User: The target is bacterial phosphopantetheine adenylyltransferase: MSVNRRIAVYPGTFDPITLGHIDVLRRAGHIFDHVMVAVAPSDSKSPWFSLDERLAMAREACSDLPNVSVETLSGLTAEFARSRGAAVIIRGLRKFSDFEFEFDLAHANRLLAPEIETVVLMPSKEQFVTSSSFVKDIARHRIAAAADFVPPCVMPRLKAKMATLSK

The starting nanobody, numbered sequentially along its chain, is: QVQLQESGGGLVQPGGSLRLSCAASGSISNFVFMGWYRQAPGKQRELVAAITSSGTPGYADSVKGRFTISRDNAKNTVYLQMNSLKPEDTAVYYCTANREGERSLYWGQGTQVTVSS

Computed backbone of the complex, before any changes:
Amino acid sequence: MSVNRRIAVYPGTFDPITLGHIDVLRRAGHIFDHVMVAVAPSDSKSPWFSLDERLAMAREACSDLPNVSVETLSGLTAEFARSRGAAVIIRGLRKFSDFEFEFDLAHANRLLAPEIETVVLMPSKEQFVTSSSFVKDIARHRIAAAADFVPPCVMPRLKAKMATLSK
Amino acid sequence: QVQLQESGGGLVQPGGSLRLSCAASGSISNFVFMGWYRQAPGKQRELVAAITSSGTPGYADSVKGRFTISRDNAKNTVYLQMNSLKPEDTAVYYCTANREGERSLYWGQGTQVTVSS
């Protein structure tokens, strides 16, 4: 299957999607004609939000971004990208400790799908520390402060989640 | 926690064959890939073969045409058939896997492969 150099996949759990993710997507929009946000259906850490909730939040958050679509990720990201005609996998790099894994993952993807390239985009310094884990930590201590780090559509879901978590 | 255990290493003459096995202690259904790294003394580790959950294999140029990776989901095992072995294939071979959603790899303990006349 042929791939298009101007189509990229941005994979992640997005639990929830954050302004850090949106910043990466905005930067990707300067490079690629289309970006597919690929939401992982599961992870070993038991996400706060269901797959359907994470898809809904991502779609709402990206509704004003031109040429962004949201799908469920299945299998290896490189195979998913190939099946959708995308030539590029976008990874965000926020912490040095993530680099070793990203390096190994990129090598595996190259071995398994050599026509697919991995591109690392760095968020702006305003969003450098913004991750789903960071947002969750803020929400546990100061839920109102989380508003500075998530798309507006995420706040109601975050508040509802906090109302159901025991102390 | 899943553990990976390699077996099948040993001493073999150039041109010979070996089959490595990597058995997982639990289901491999949510691993997005499994693969084999090797590391010779004083060298950096090298990913030589990998296989996706759907069964698509990939190979490093140094082993392409000589090594074949396969998986048996019912036995939670991945195999590396190594043919036409050369002295430069001498290394410790490590099984590795990535579980969907995790930002780390599982690693086995390694099995020694020595190709010497």

Where does it sit?

Model: All structures and binding effects here are computed, and none is measured. The nanobody lies along a target helix bearing Phe101, Ala108, Leu111 and Leu112, and reaches nearby Leu76 and Glu79. Its CDR1 and CDR2 meet the leucines and Glu79, while CDR3 surrounds target Phe101. In the framework, binder Arg45 forms salt bridges with target Glu100 and Asp104.

User: What does T52N do?

Model: The mutation is predicted to be neutral. In CDR2, Thr52 hydrogen-bonds to target Glu79 and rests against Leu76 and Leu112. Asparagine keeps that bond and the Leu76 contact but leaves Leu112. Binder Thr56 also lets go of Glu79, while Leu47 gains contact with target His107. The starting design remains the incumbent.

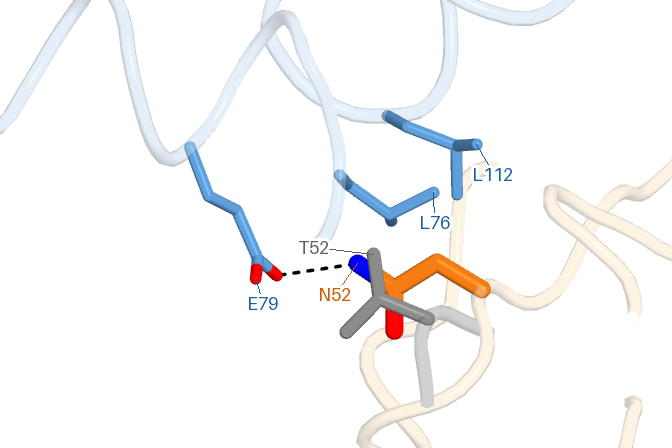
T52N beside target Leu76, Glu79 and Leu112, with the old side chain gray, the new one orange and target residues blue. Throughout, dashed lines are the polar contacts of just the one model drawn; the text goes by what most predictions agree on, which may be fewer bonds.

User: And V32A/T52P/G58S/E100A?

Model: This variant is predicted to leave binding about the same, and is not kept. Binder Ala32 still meets target Leu76, and Ser58 settles against Leu111 and Leu112, which glycine only grazes. Proline has no donor for target Glu79, Thr56 loses its bond there too, and binder Ala100 gives up target Pro41. New hydrogen bonds from binder Tyr37 and Arg103 to the target backbone may compensate.

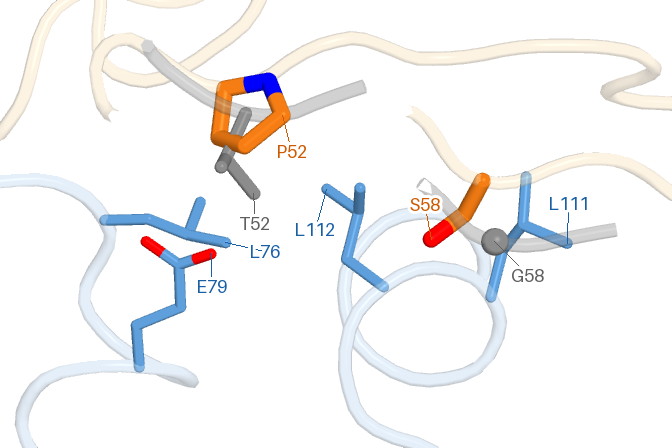
T52P and G58S with target Leu76, Glu79, Leu111 and Leu112.

User: What about T56N/P57I/R99S/R103K?

Model: The predicted effect is negative. Binder Asn56 bonds to the backbone of target Leu112 instead of Glu79. In CDR3, Arg103 forms salt bridges with target Asp98 and Glu102 and leans on Phe101, whereas lysine merely brushes Phe101. Keeping the charge does not keep these contacts, a plausible cause, though the mutations come together.

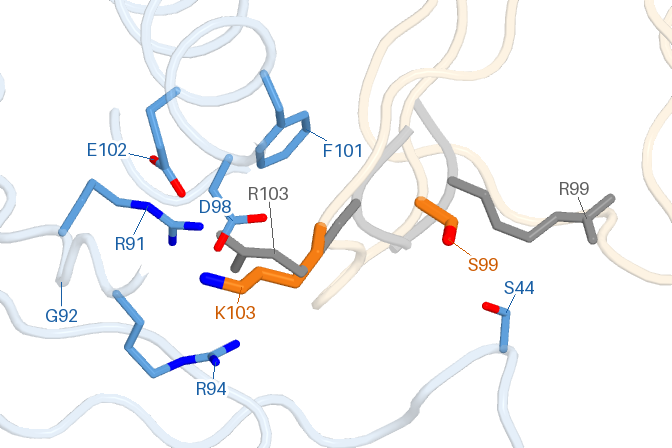
R103K and R99S near target Ser44, Asp98, Phe101 and Glu102.

User: How does S53Y/Y59L/E100L/R103Y fare?

Model: It is predicted to weaken binding greatly. No reliable placement emerges, so the new contacts are unknown. Tyrosine cannot reproduce the salt bridges of binder Arg103, but the other mutations may contribute too.

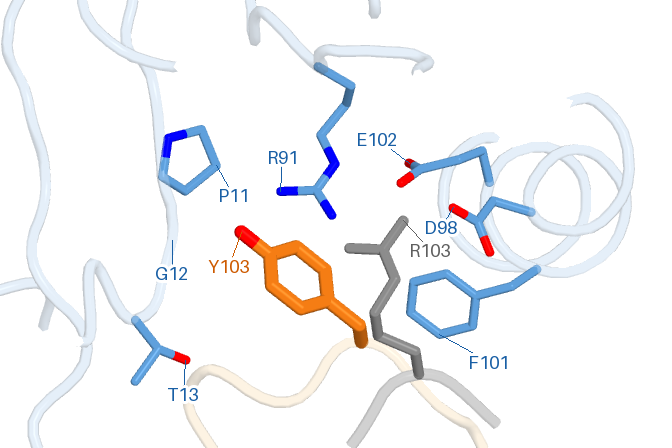
R103Y among target Arg91, Asp98, Phe101 and Glu102.

User: What happens with G58N alone?

Model: This is predicted to impair binding severely. Binder Gly58 lies at the edge of target Leu111 and Leu112, and with asparagine the complex becomes uncertain. Serine fits here in the earlier combination, so a larger polar group may be too much for this tight, greasy spot.

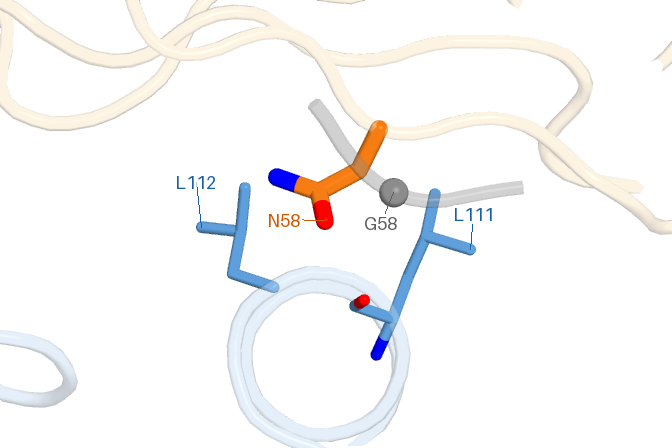
G58N next to target Leu111 and Leu112.

User: And A50E/S54H/Y59F/N98V?

Model: The variant is predicted to be deleterious. Binder Ala50 nestles against target Leu112; glutamate reaches that residue's backbone but puts a charge beside nonpolar Ala108 and Leu111. Binder His54 turns to target Leu76, and positions 52, 54 and 56 all lose their hydrogen bonds to Glu79. Either change could outweigh the contacts gained by binder Phe33 and Glu100.

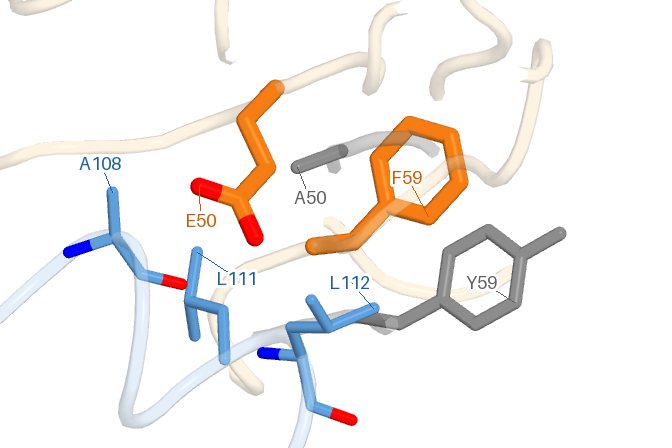
A50E and Y59F near target Ala108, Leu111 and Leu112.

User: What does V32R/G58N/Y59D/S104D give?

Model: Its predicted effect is strongly negative, and its position on the target is unresolved. G58N does comparable harm alone, so this says little about replacing binder Val32, which touches target Leu76, with a long, charged arginine.

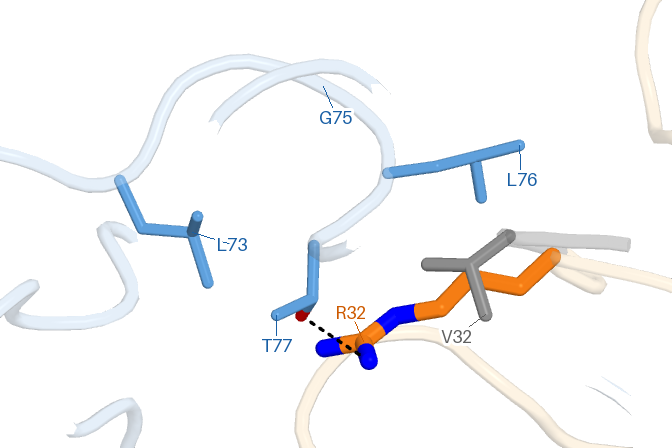
V32R near target Leu73, Gly75, Leu76 and Thr77.

User: How about V32I/P57A/G58T/Y59M?

Model: These mutations are predicted to weaken binding sharply, leaving no trustworthy contacts to inspect. Branched threonine at binder position 58 might crowd target Leu111 and Leu112, but its effect cannot be separated from the rest.

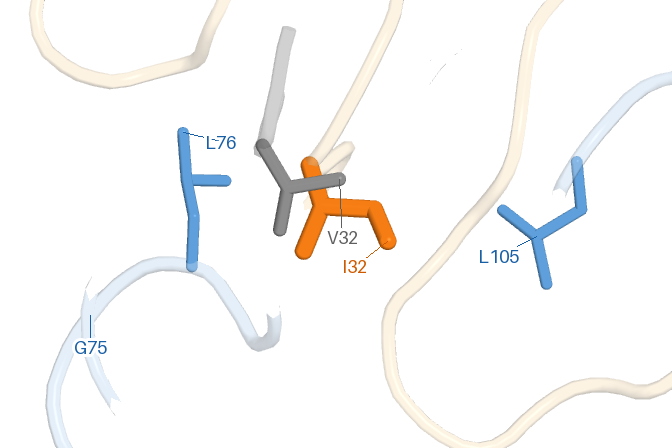
V32I beside target Gly75, Leu76 and Leu105.

User: And A50D/P57V/G58F/E102H?

Model: The combination is predicted to be highly deleterious. The arrangement is uncertain, but binder Ala50 and Gly58 both face target Leu112 in the incumbent. A charge and a large ring could each fit badly there.

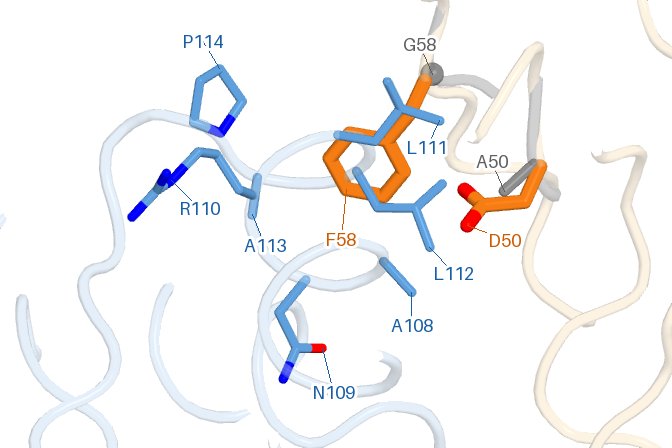
G58F and A50D near target Ala108, Leu111 and Leu112, with the variant laid onto the earlier design's pose.

User: What does P57T do?

Model: The predicted effect is neutral, so the incumbent stays. Proline and threonine at this CDR2 position both just skim target Leu112, suggesting it contributes little.

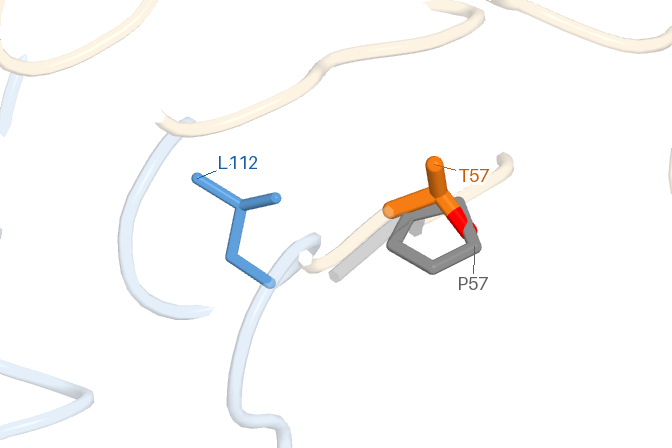
P57T beside target Leu112.

User: What about V32A/T52S/S53N/S104H?

Model: This variant is predicted to strengthen binding and becomes the incumbent. Binder Ala32 and Ser52 keep contact with target Leu76 despite being smaller, and Ser52 retains the Glu79 hydrogen bond. Binder Asn53 now lightly approaches target Gly75, Leu76 and Glu79, while His104, like serine, only grazes Phe101. Elsewhere, binder Glu100 gains target Leu73 and Asn98 draws away from Phe101. These small shifts do not clearly explain the gain.

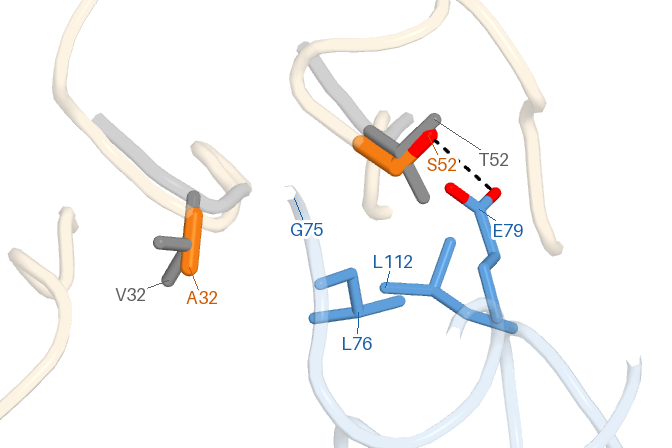
T52S and V32A with target Gly75, Leu76, Glu79 and Leu112.

User: And R103Y by itself, on that incumbent?

Model: It is predicted to impair binding. Binder Arg103 pairs with target Asp98 and Glu102 and hydrogen-bonds to the Gly92 backbone, despite lying near positive Arg91 and Arg94. Tyrosine lies against target Gly12, Arg91 and Phe101 but makes none of those polar links. They appear to be worth more than the ring's packing and the relief from like charges.

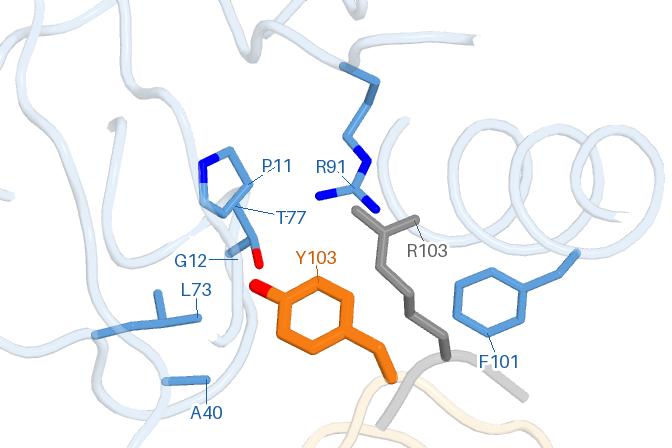
R103Y near target Gly12, Arg91 and Phe101, with the old binder laid onto the new pose.

User: How does F33V/I51R/T56I/P57A compare?

Model: The predicted effect is negative, and large. In CDR1, Phe33 spans target Leu76, Ala108 and Leu112; valine no longer reaches Ala108, and neighboring binder Ala32 loses Leu76. Binder Ile56 touches target Glu79 but cannot hydrogen-bond to it, while Arg51 and Ala57 stay peripheral. Poorer coverage of the hydrophobic patch is a likely contributor, though it is not isolated.

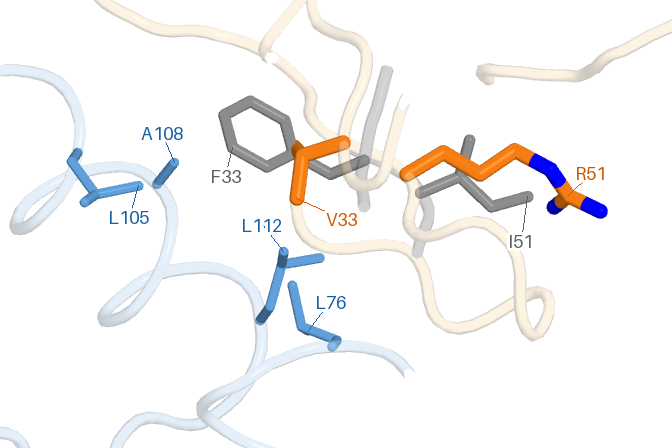
F33V and I51R near target Leu76, Leu105, Ala108 and Leu112.

User: What happens with N98Y?

Model: The mutation is predicted to be beneficial and is carried into a new incumbent. In CDR3, Asn98 hardly reaches target Phe101 and Leu105, whereas tyrosine sits against both. Its ring probably covers nonpolar surface that the short amide leaves open. Binder Glu100 also gains a hydrogen bond to the backbone of target Thr77, although Ser52 slips off Leu76.

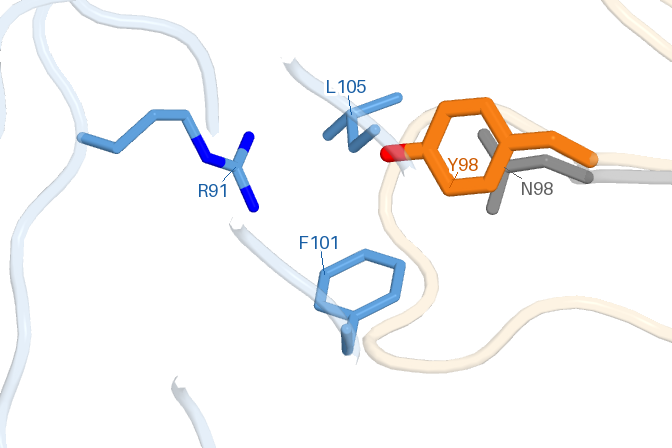
N98Y with target Arg91, Phe101 and Leu105.

User: And A50Q/I51Y/Y59H/E100S?

Model: This variant is predicted to weaken binding substantially, and has no dependable pose. Glutamine adds polar bulk where binder Ala50 meets target Leu112, and serine may be too short for binder Glu100's bonds to target Thr77. However, alanine at 100 appears in an earlier neutral variant, so that shortening need not be the cause.

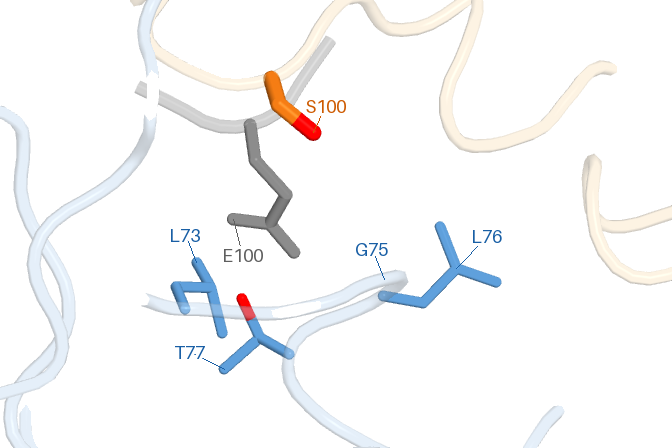
E100S near target Leu73, Gly75, Leu76 and Thr77.

User: What about G58S/R99G/E102I/L105E?

Model: These are predicted to impair binding greatly, again without a credible placement. The mutations remove binder Arg99 and Glu102, which hydrogen-bond to target Ser44. They also put an acid where binder Leu105 meets target Phe101 and Asp104, which could cause repulsion. With G58S tolerated in an earlier combination, the CDR3 changes are the likelier cause.

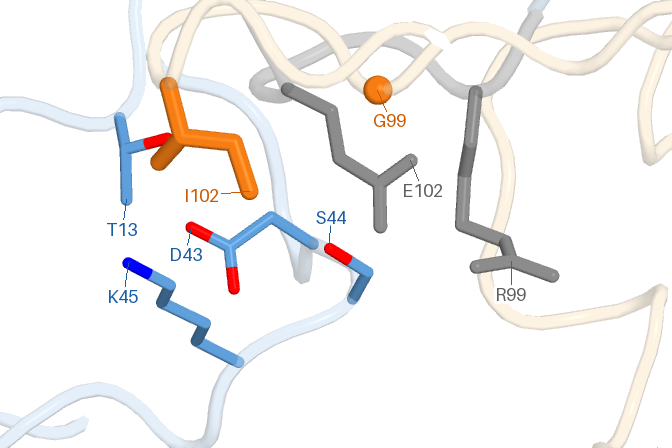
E102I and R99G near target Thr13, Asp43, Ser44 and Lys45.

User: Which design is best overall?

Model: The incumbent carrying V32A/T52S/S53N/N98Y/S104H has a confidently modelled interface and is predicted to bind far better than the start.

Its sequence is: QVQLQESGGGLVQPGGSLRLSCAASGSISNFAFMGWYRQAPGKQRELVAAISNSGTPGYADSVKGRFTISRDNAKNTVYLQMNSLKPEDTAVYYCTAYREGERHLYWGQGTQVTVSS

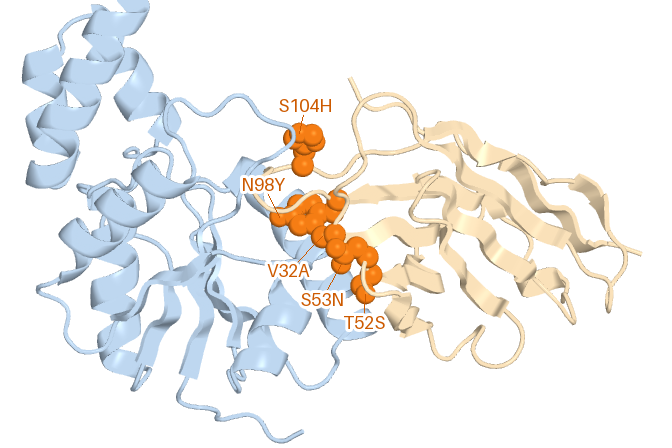
The whole final complex, with the target pale blue, the binder pale orange and side chains that differ from the start as orange spheres.

User: So what does this target want from a binder?

Model: The predictions favor nonpolar cover for the target helix and polar partners around it. The clearest evidence, from single mutations, supports tyrosine at binder 98 against target Phe101 and Leu105, arginine at 103 reaching Asp98, and glycine at 58 beside Leu111 and Leu112.

The best model also places binder Phe33, Leu47 and Ala50 over the target's Ala108, Leu111 and Leu112 patch, with binder Ala32 on Leu76 and binder Leu105 on Phe101. Small hydroxyl side chains at binder 52, 54 and 56 suit target Glu79, though losing some of those bonds is tolerated. Binder Arg45 pairs with target Glu100 and Asp104, binder Glu100 holds Thr77, and binder Arg99 and Glu102 hold Ser44.

The predictions disfavor asparagine at binder 58 and tyrosine at 103. Less certainly, since the evidence comes from combinations, they argue against other bulky residues at 58, charged or large polar residues at 50, shrinking Phe33, replacing Tyr59 and placing an acid at binder 105.